Scientist: The target is a cold shock protein from Apilactobacillus: MIKGKVNNFNPDHDFGFLKGEDKNKVFFHGSAVENKTRNEIEIGQQVEYQIAQGMKGPQAVKIRVID

The starting binder is a nanobody: QVQLVESGGALVQPGGSLRLSCAASGFTDSILDMRWYRQAPGKEREWVAAISFVIDKTTYEDSVKGRFTISRDDARNTVYLQMNSLKPEDTAVYYCAAFALVRDSSGRPTGFSDHWGQGTQVTVSS

What does the site look like?

Colleague: It centres on the target's Phe15, Phe17 and Phe27, aromatic residues on its strands. Around them lie Asn10, Lys25 and His29, also on strands, and the loop residues Asp12, His13 and Lys56. Numbering is sequential along each chain, not an antibody scheme. All structures and outcomes here are model predictions, untested by experiment. Each trial makes a replacement in the best design so far, called the reference, and is compared with it.

Scientist: The first trial is Leu32→His in CDR1, where the leucine rests against the target's Phe15. What happens?

Colleague: Computed binding goes down sharply. The variant cannot be placed reliably on the target, so its contacts are unknown. A polar imidazole is probably a poor substitute for a hydrophobic side chain beside that ring.

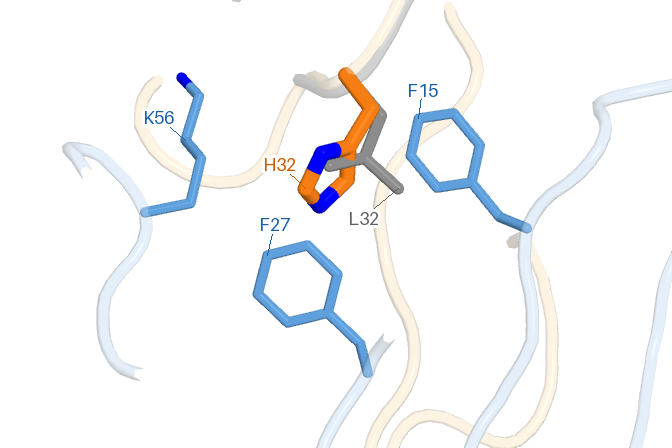
Leu32→His laid onto the earlier design's pose, with the old side chain gray, the new one orange, and target Phe15, Phe27 and Lys56 blue. Throughout, dashed lines are the polar contacts of just the one model drawn; the text goes by what most predictions agree on, which may be fewer bonds.

Scientist: In CDR3, the binder's Phe99 lies against the target's Asn10, His13 and Phe15. What about Phe99→Leu?

Colleague: That variant is expected to be a much weaker binder, and its position on the target is uncertain. Leucine is still hydrophobic, which suggests that the ring's size and flat face matter here.

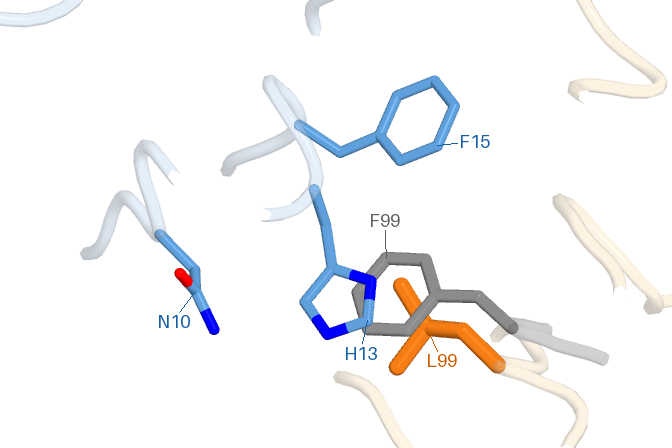
Phe99→Leu with target Asn10, His13 and Phe15.

Scientist: Phe112, also in CDR3, covers the target's Phe15, Gly16 and Phe17. How does Phe112→Trp fare?

Colleague: It is predicted to impair binding, and no dependable arrangement emerges. Because the target's Gly16 has no side chain, it may leave a hollow that accommodates a phenyl ring more easily than the larger indole.

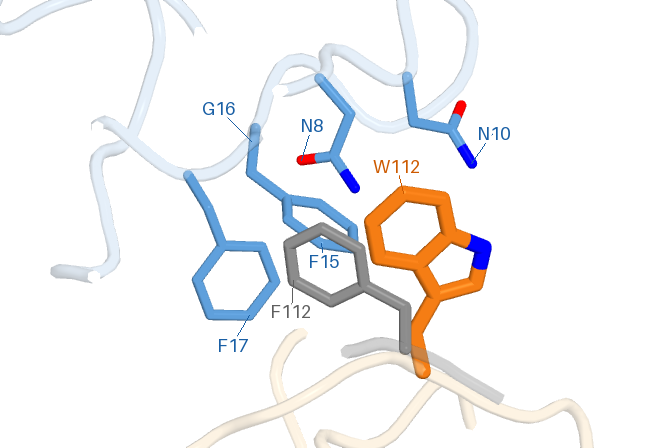
Phe112→Trp with target Asn8, Asn10, Phe15, Gly16 and Phe17.

Scientist: And Phe112→Ile, over that same stretch?

Colleague: This is expected to reduce affinity greatly. There is no trustworthy complex to inspect, but a shorter side chain that branches near the backbone probably cannot fill the space the ring occupies.

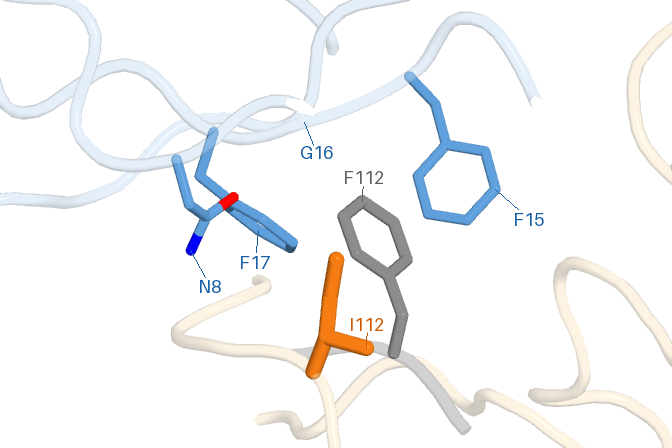
Phe112→Ile with target Asn8, Phe15, Gly16 and Phe17.

Scientist: Back in CDR1, Ile31 hydrogen-bonds through its backbone to the target's Lys56. What does Ile31→Gln do?

Colleague: It is predicted to diminish binding severely, leaving the binder's placement unresolved. Glutamine has the same backbone groups, so that bond alone doesn't explain it. Perhaps the hydrophobic isoleucine helps hold CDR1 in shape.

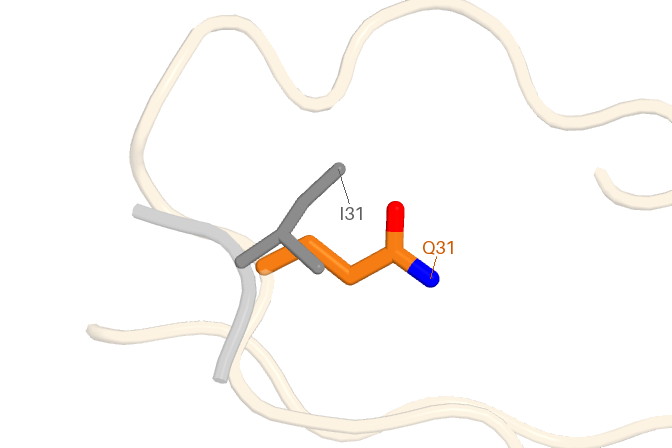
Ile31→Gln, with no target residue close enough to be drawn.

Scientist: What about Phe112→Leu, at the CDR3 ring that meets the target's Phe15, Gly16 and Phe17?

Colleague: Computed binding drops steeply, with no reliable picture of the contacts. Both aliphatic replacements cost more than tryptophan does, so I infer that this spot prefers an aromatic ring, ideally of phenylalanine's size.

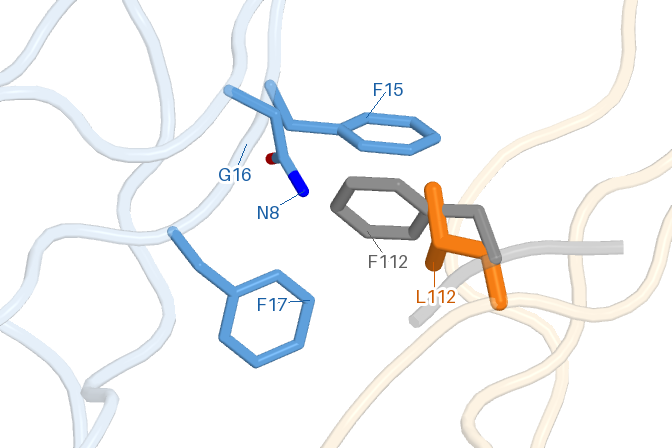
Phe112→Leu with target Asn8, Phe15, Gly16 and Phe17.

Scientist: Arg35 in CDR1 forms a salt bridge with the target's Asp12 and hydrogen-bonds to its backbone. It also lies against the target's His13 and hydrogen-bonds to it. What follows from Arg35→Gly?

Colleague: The variant is expected to be a weaker binder. Glycine keeps no lasting contact with the target. The binder's Leu32 gains contact with the target's Phe27, but that apparently cannot make up for the lost polar network.

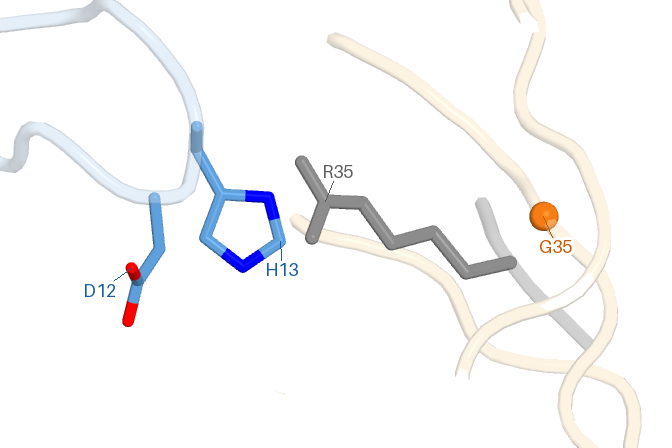
Arg35→Gly with target Asp12 and His13.

Scientist: Pro109 in CDR3 sits against the target's Phe17. How does Pro109→Asn compare?

Colleague: It is predicted to improve binding, and this design becomes the reference. Asparagine keeps the Phe17 contact and adds a hydrogen bond to the backbone of the target's Lys56. Proline's side chain cannot make such a bond, so that is a likely source of the gain.

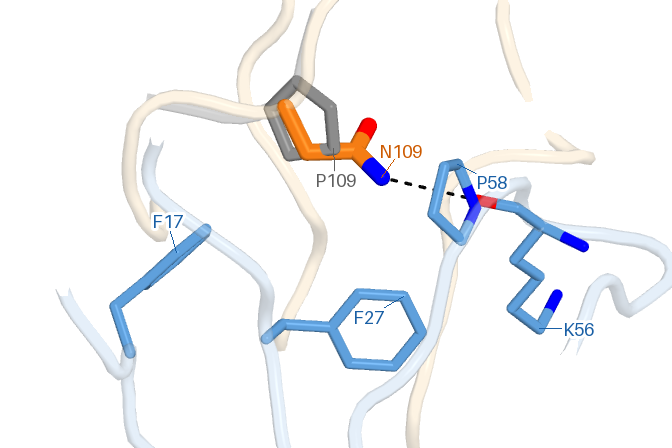
Pro109→Asn with target Phe17, Phe27, Lys56 and Pro58.

Scientist: In CDR2, Val54 leans on the target's Phe15. What happens with Val54→Ser?

Colleague: Computed binding goes down, so valine stays. Serine only grazes the target's Phe15 and His29. Although the binder's Leu101 now reaches the target's Lys56, the small polar side chain probably gives up useful hydrophobic cover over Phe15.

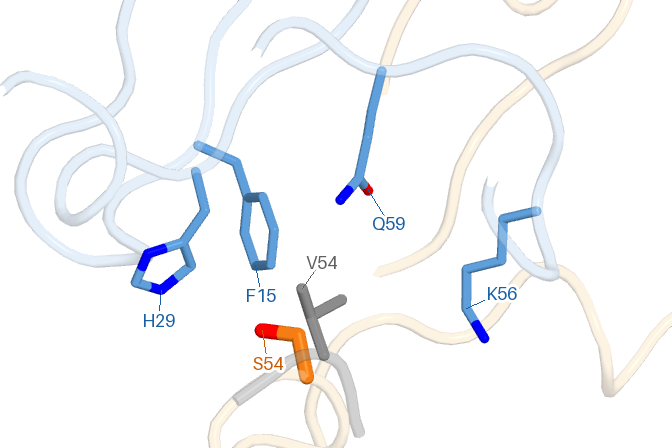
Val54→Ser with target Phe15, His29, Lys56 and Gln59.

Scientist: Asp114 in CDR3 has only a glancing contact with the target's His13. What about Asp114→Glu?

Colleague: That replacement is expected to reduce affinity substantially, and the bound arrangement becomes uncertain. So faint a contact doesn't account for it. With the charge unchanged, aspartate's shorter reach may matter for the loop's own structure.

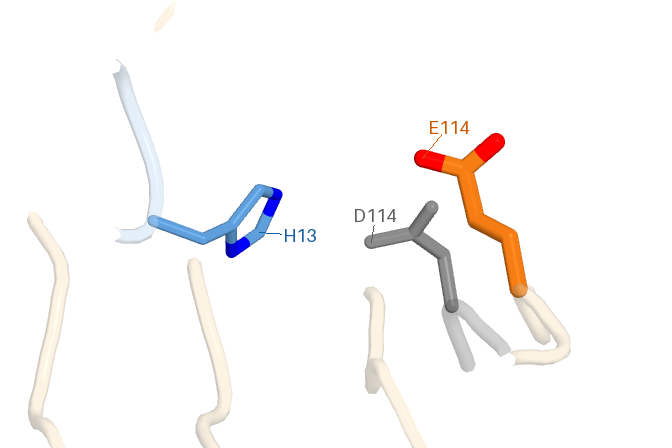
Asp114→Glu with target His13.

Scientist: Next is Arg35→His, at the CDR1 arginine that engages the target's Asp12 and His13. What is the prediction?

Colleague: It is predicted to diminish binding. Histidine still touches and hydrogen-bonds to the target's His13, but the links to Asp12 vanish, while the binder's Leu101 picks up the target's Lys56. Glycine and histidine both lose Asp12, which points to a need for arginine's length and positive charge.

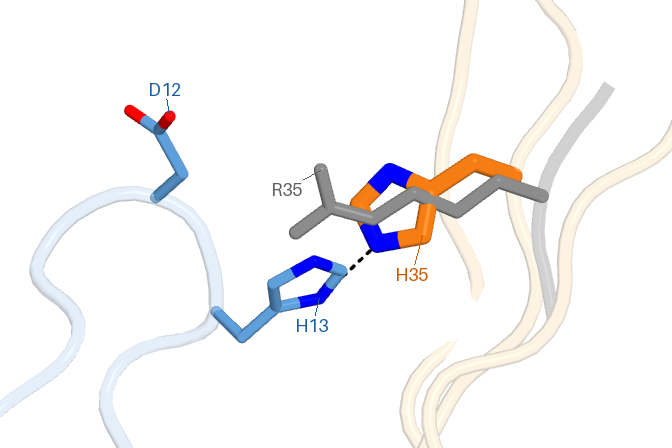
Arg35→His with target Asp12 and His13.

Scientist: In the reference, the backbone of CDR3's Thr110 hydrogen-bonds to the target's Lys25. What does Thr110→Lys do?

Colleague: Computed binding is essentially unchanged, and the reference keeps threonine. The new lysine merely brushes the target's Phe17 and Lys25, but the binder's Asn109 gains a hydrogen bond to the Lys25 backbone. That may offset the bond lost.

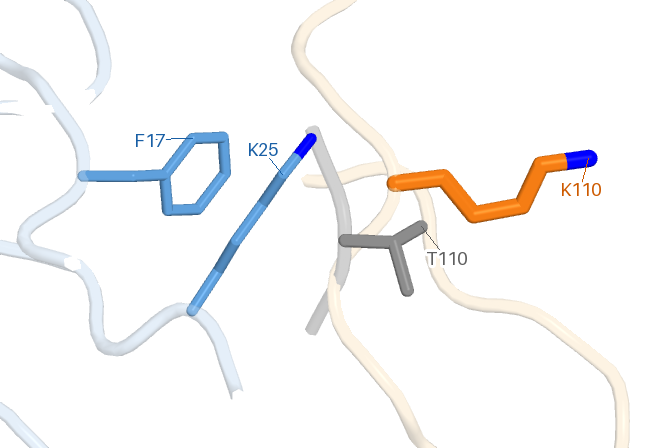
Thr110→Lys with target Phe17 and Lys25.

Scientist: And Thr110→Tyr, starting from the same backbone bond?

Colleague: This one is expected to be a weaker binder. Tyrosine also just skims the target's Phe17 and Lys25. The backbone bond goes and no other appears in its place, which could explain the difference from lysine.

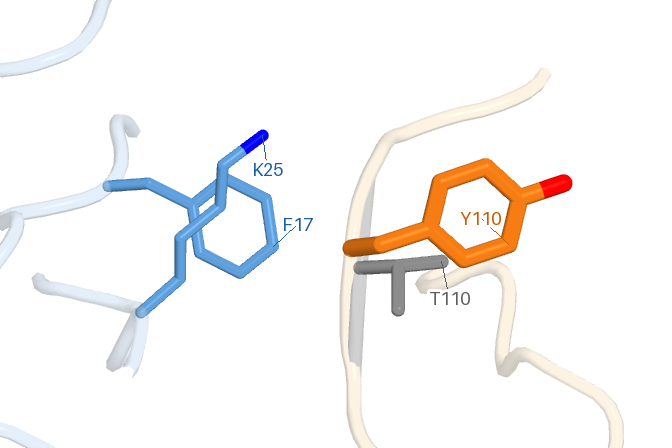
Thr110→Tyr with target Phe17 and Lys25.

Scientist: Ser113 in CDR3 makes no consistent contact with the target. How does Ser113→Ala fare?

Colleague: It is expected to enhance affinity, so Ala113 joins Asn109 in the reference. Alanine has no consistent contact either, though the binder's Leu32 now meets the target's Phe27. The effect is presumably indirect, perhaps through the way CDR3 settles, but the contacts don't establish a cause.

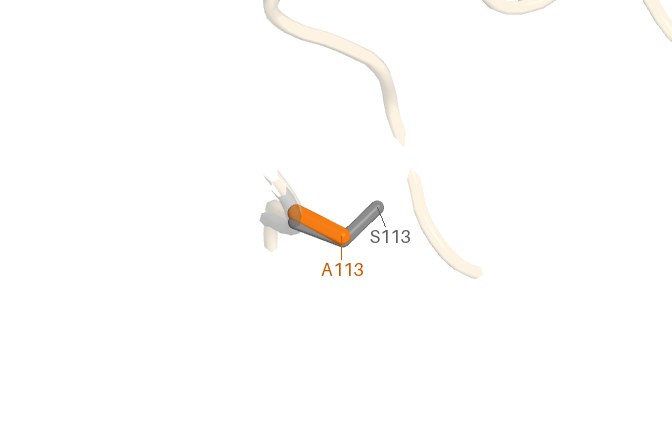
Ser113→Ala, with no target residue close enough to be drawn.

Scientist: The binder's Asn109 touches the target's Phe17 and bonds to its Lys56 backbone. What about Asn109→Asp?

Colleague: Computed binding goes down. Aspartate holds on to Phe17 but loses the hydrogen bond, and the binder's Leu32 loses a contact it has with Lys56 in the reference. The likely reason is that an amide can donate a hydrogen bond to a backbone carbonyl, whereas a similarly sized carboxylate cannot.

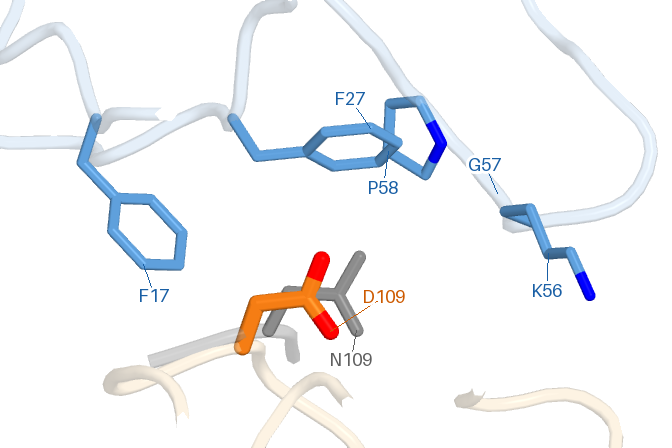
Asn109→Asp with target Phe17, Phe27, Lys56, Gly57 and Pro58.

Scientist: With those same asparagine contacts as the starting point, what does Asn109→Tyr do?

Colleague: It is predicted to impair binding greatly. Tyrosine retains contact with the target's Phe17 but makes no bond to its Lys56. The hydrogen bonds from the binder's Arg103 to the Lys56 backbone and from its Thr110 to the target's Lys25 also disappear, suggesting that the bulky ring displaces neighbouring parts of CDR3.

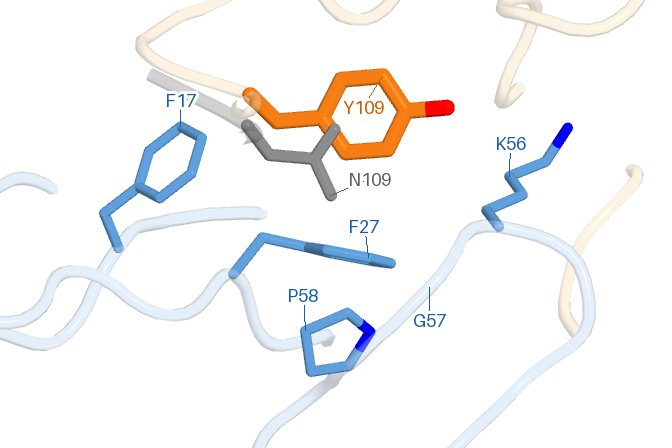
Asn109→Tyr with target Phe17, Phe27, Lys56, Gly57 and Pro58.

Scientist: What happens with Ile31→Glu, where the CDR1 backbone bonds to the target's Lys56?

Colleague: The variant is expected to be a far weaker binder, with no convincing placement on the target. A negative charge near a lysine might look attractive, but glutamate fares like glutamine. Both results fit a structural role for the hydrophobic side chain.

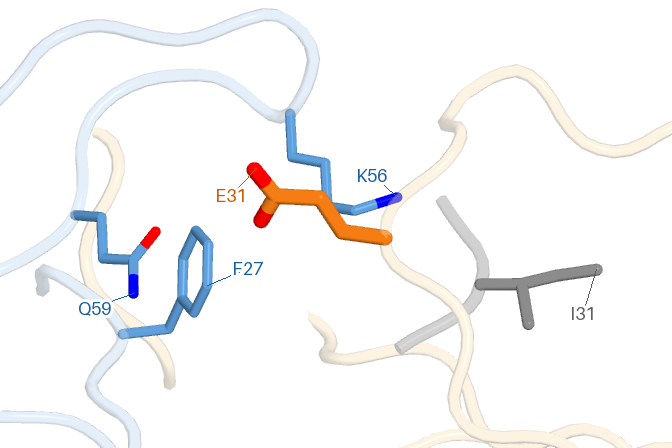
Ile31→Glu laid onto the earlier design's pose, with target Phe27, Lys56 and Gln59.

Scientist: Asp114→Glu comes up again, now with Ala113 beside it in CDR3. The aspartate still only grazes the target's His13. How does it go?

Colleague: Once more, computed binding falls a long way and the complex is poorly defined. The neighbouring alanine doesn't relieve this sensitivity, which the target contacts still leave unexplained.

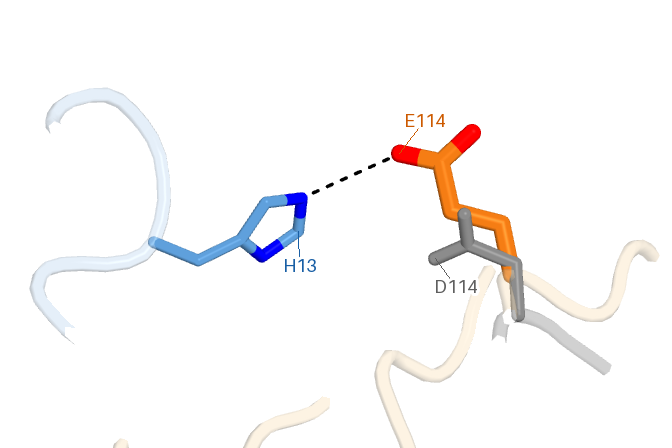
Asp114→Glu with target His13.

Scientist: Ser52 in CDR2 has no stable contact with the target. What about Ser52→Asn?

Colleague: It is predicted to boost binding greatly, and the variant becomes the reference. Asparagine lies against the target's Phe15 and hydrogen-bonds to its His29. Meanwhile, the binder's Val54 gains contact with the target's Lys56 as the binder's Leu32 loses it. The longer amide side chain probably bridges a gap that serine cannot span.

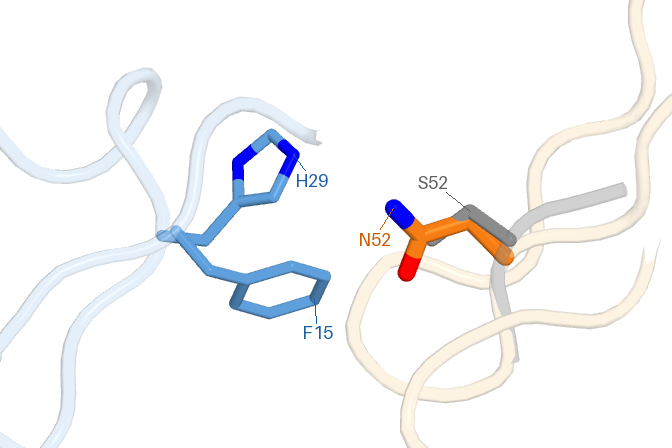
Ser52→Asn with target Phe15 and His29.

Scientist: Which design is best overall?

Colleague: The one carrying Ser52→Asn, Pro109→Asn and Ser113→Ala. It is expected to be a much stronger binder than the starting design, and its interface is predicted with confidence. Its sequence is: QVQLVESGGALVQPGGSLRLSCAASGFTDSILDMRWYRQAPGKEREWVAAINFVIDKTTYEDSVKGRFTISRDDARNTVYLQMNSLKPEDTAVYYCAAFALVRDSSGRNTGFADHWGQGTQVTVSS

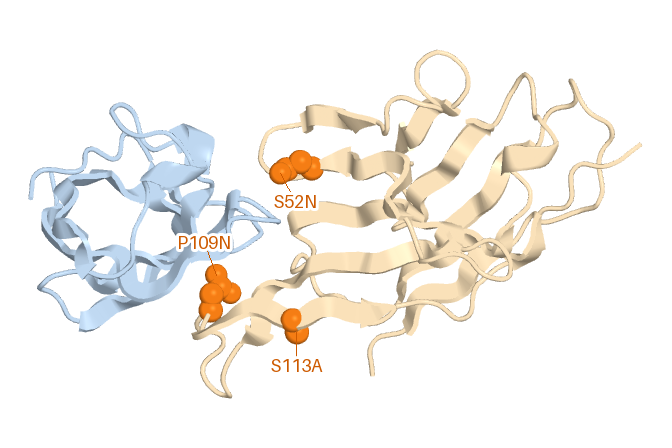
The whole final complex, with the target pale blue, the binder pale orange, and side chains that differ from the start as orange spheres.

Scientist: So what does this target want from a binder?

Colleague: The predictions favor well-fitted hydrophobic cover for its aromatic face. The binder's Phe99 and Phe112 supply phenyl rings that between them span the target's His13, Phe15 and Phe17, while the binder's Leu32, Val54 and Leu101 supply aliphatic contacts around the target's Phe15 and Phe27.

Around that core, they favor polar groups with enough reach: the binder's Arg35 for the target's Asp12 and His13, its Asn52 for the target's His29, and its Asn109 for the target's Lys56 backbone. They also favor Ile31, Ala113 and Asp114 in the binder, possibly as support for its loops.

They argue against polar replacements at binder positions 31, 32 and 54, aliphatic ones at 99 and 112, and a larger ring at 112. The same goes for shortening Arg35, lengthening Asp114, and putting aspartate at 109 or tyrosine at 109 or 110, although 110 tolerates lysine. Even a conservative replacement with hardly any target contact can carry a large predicted cost.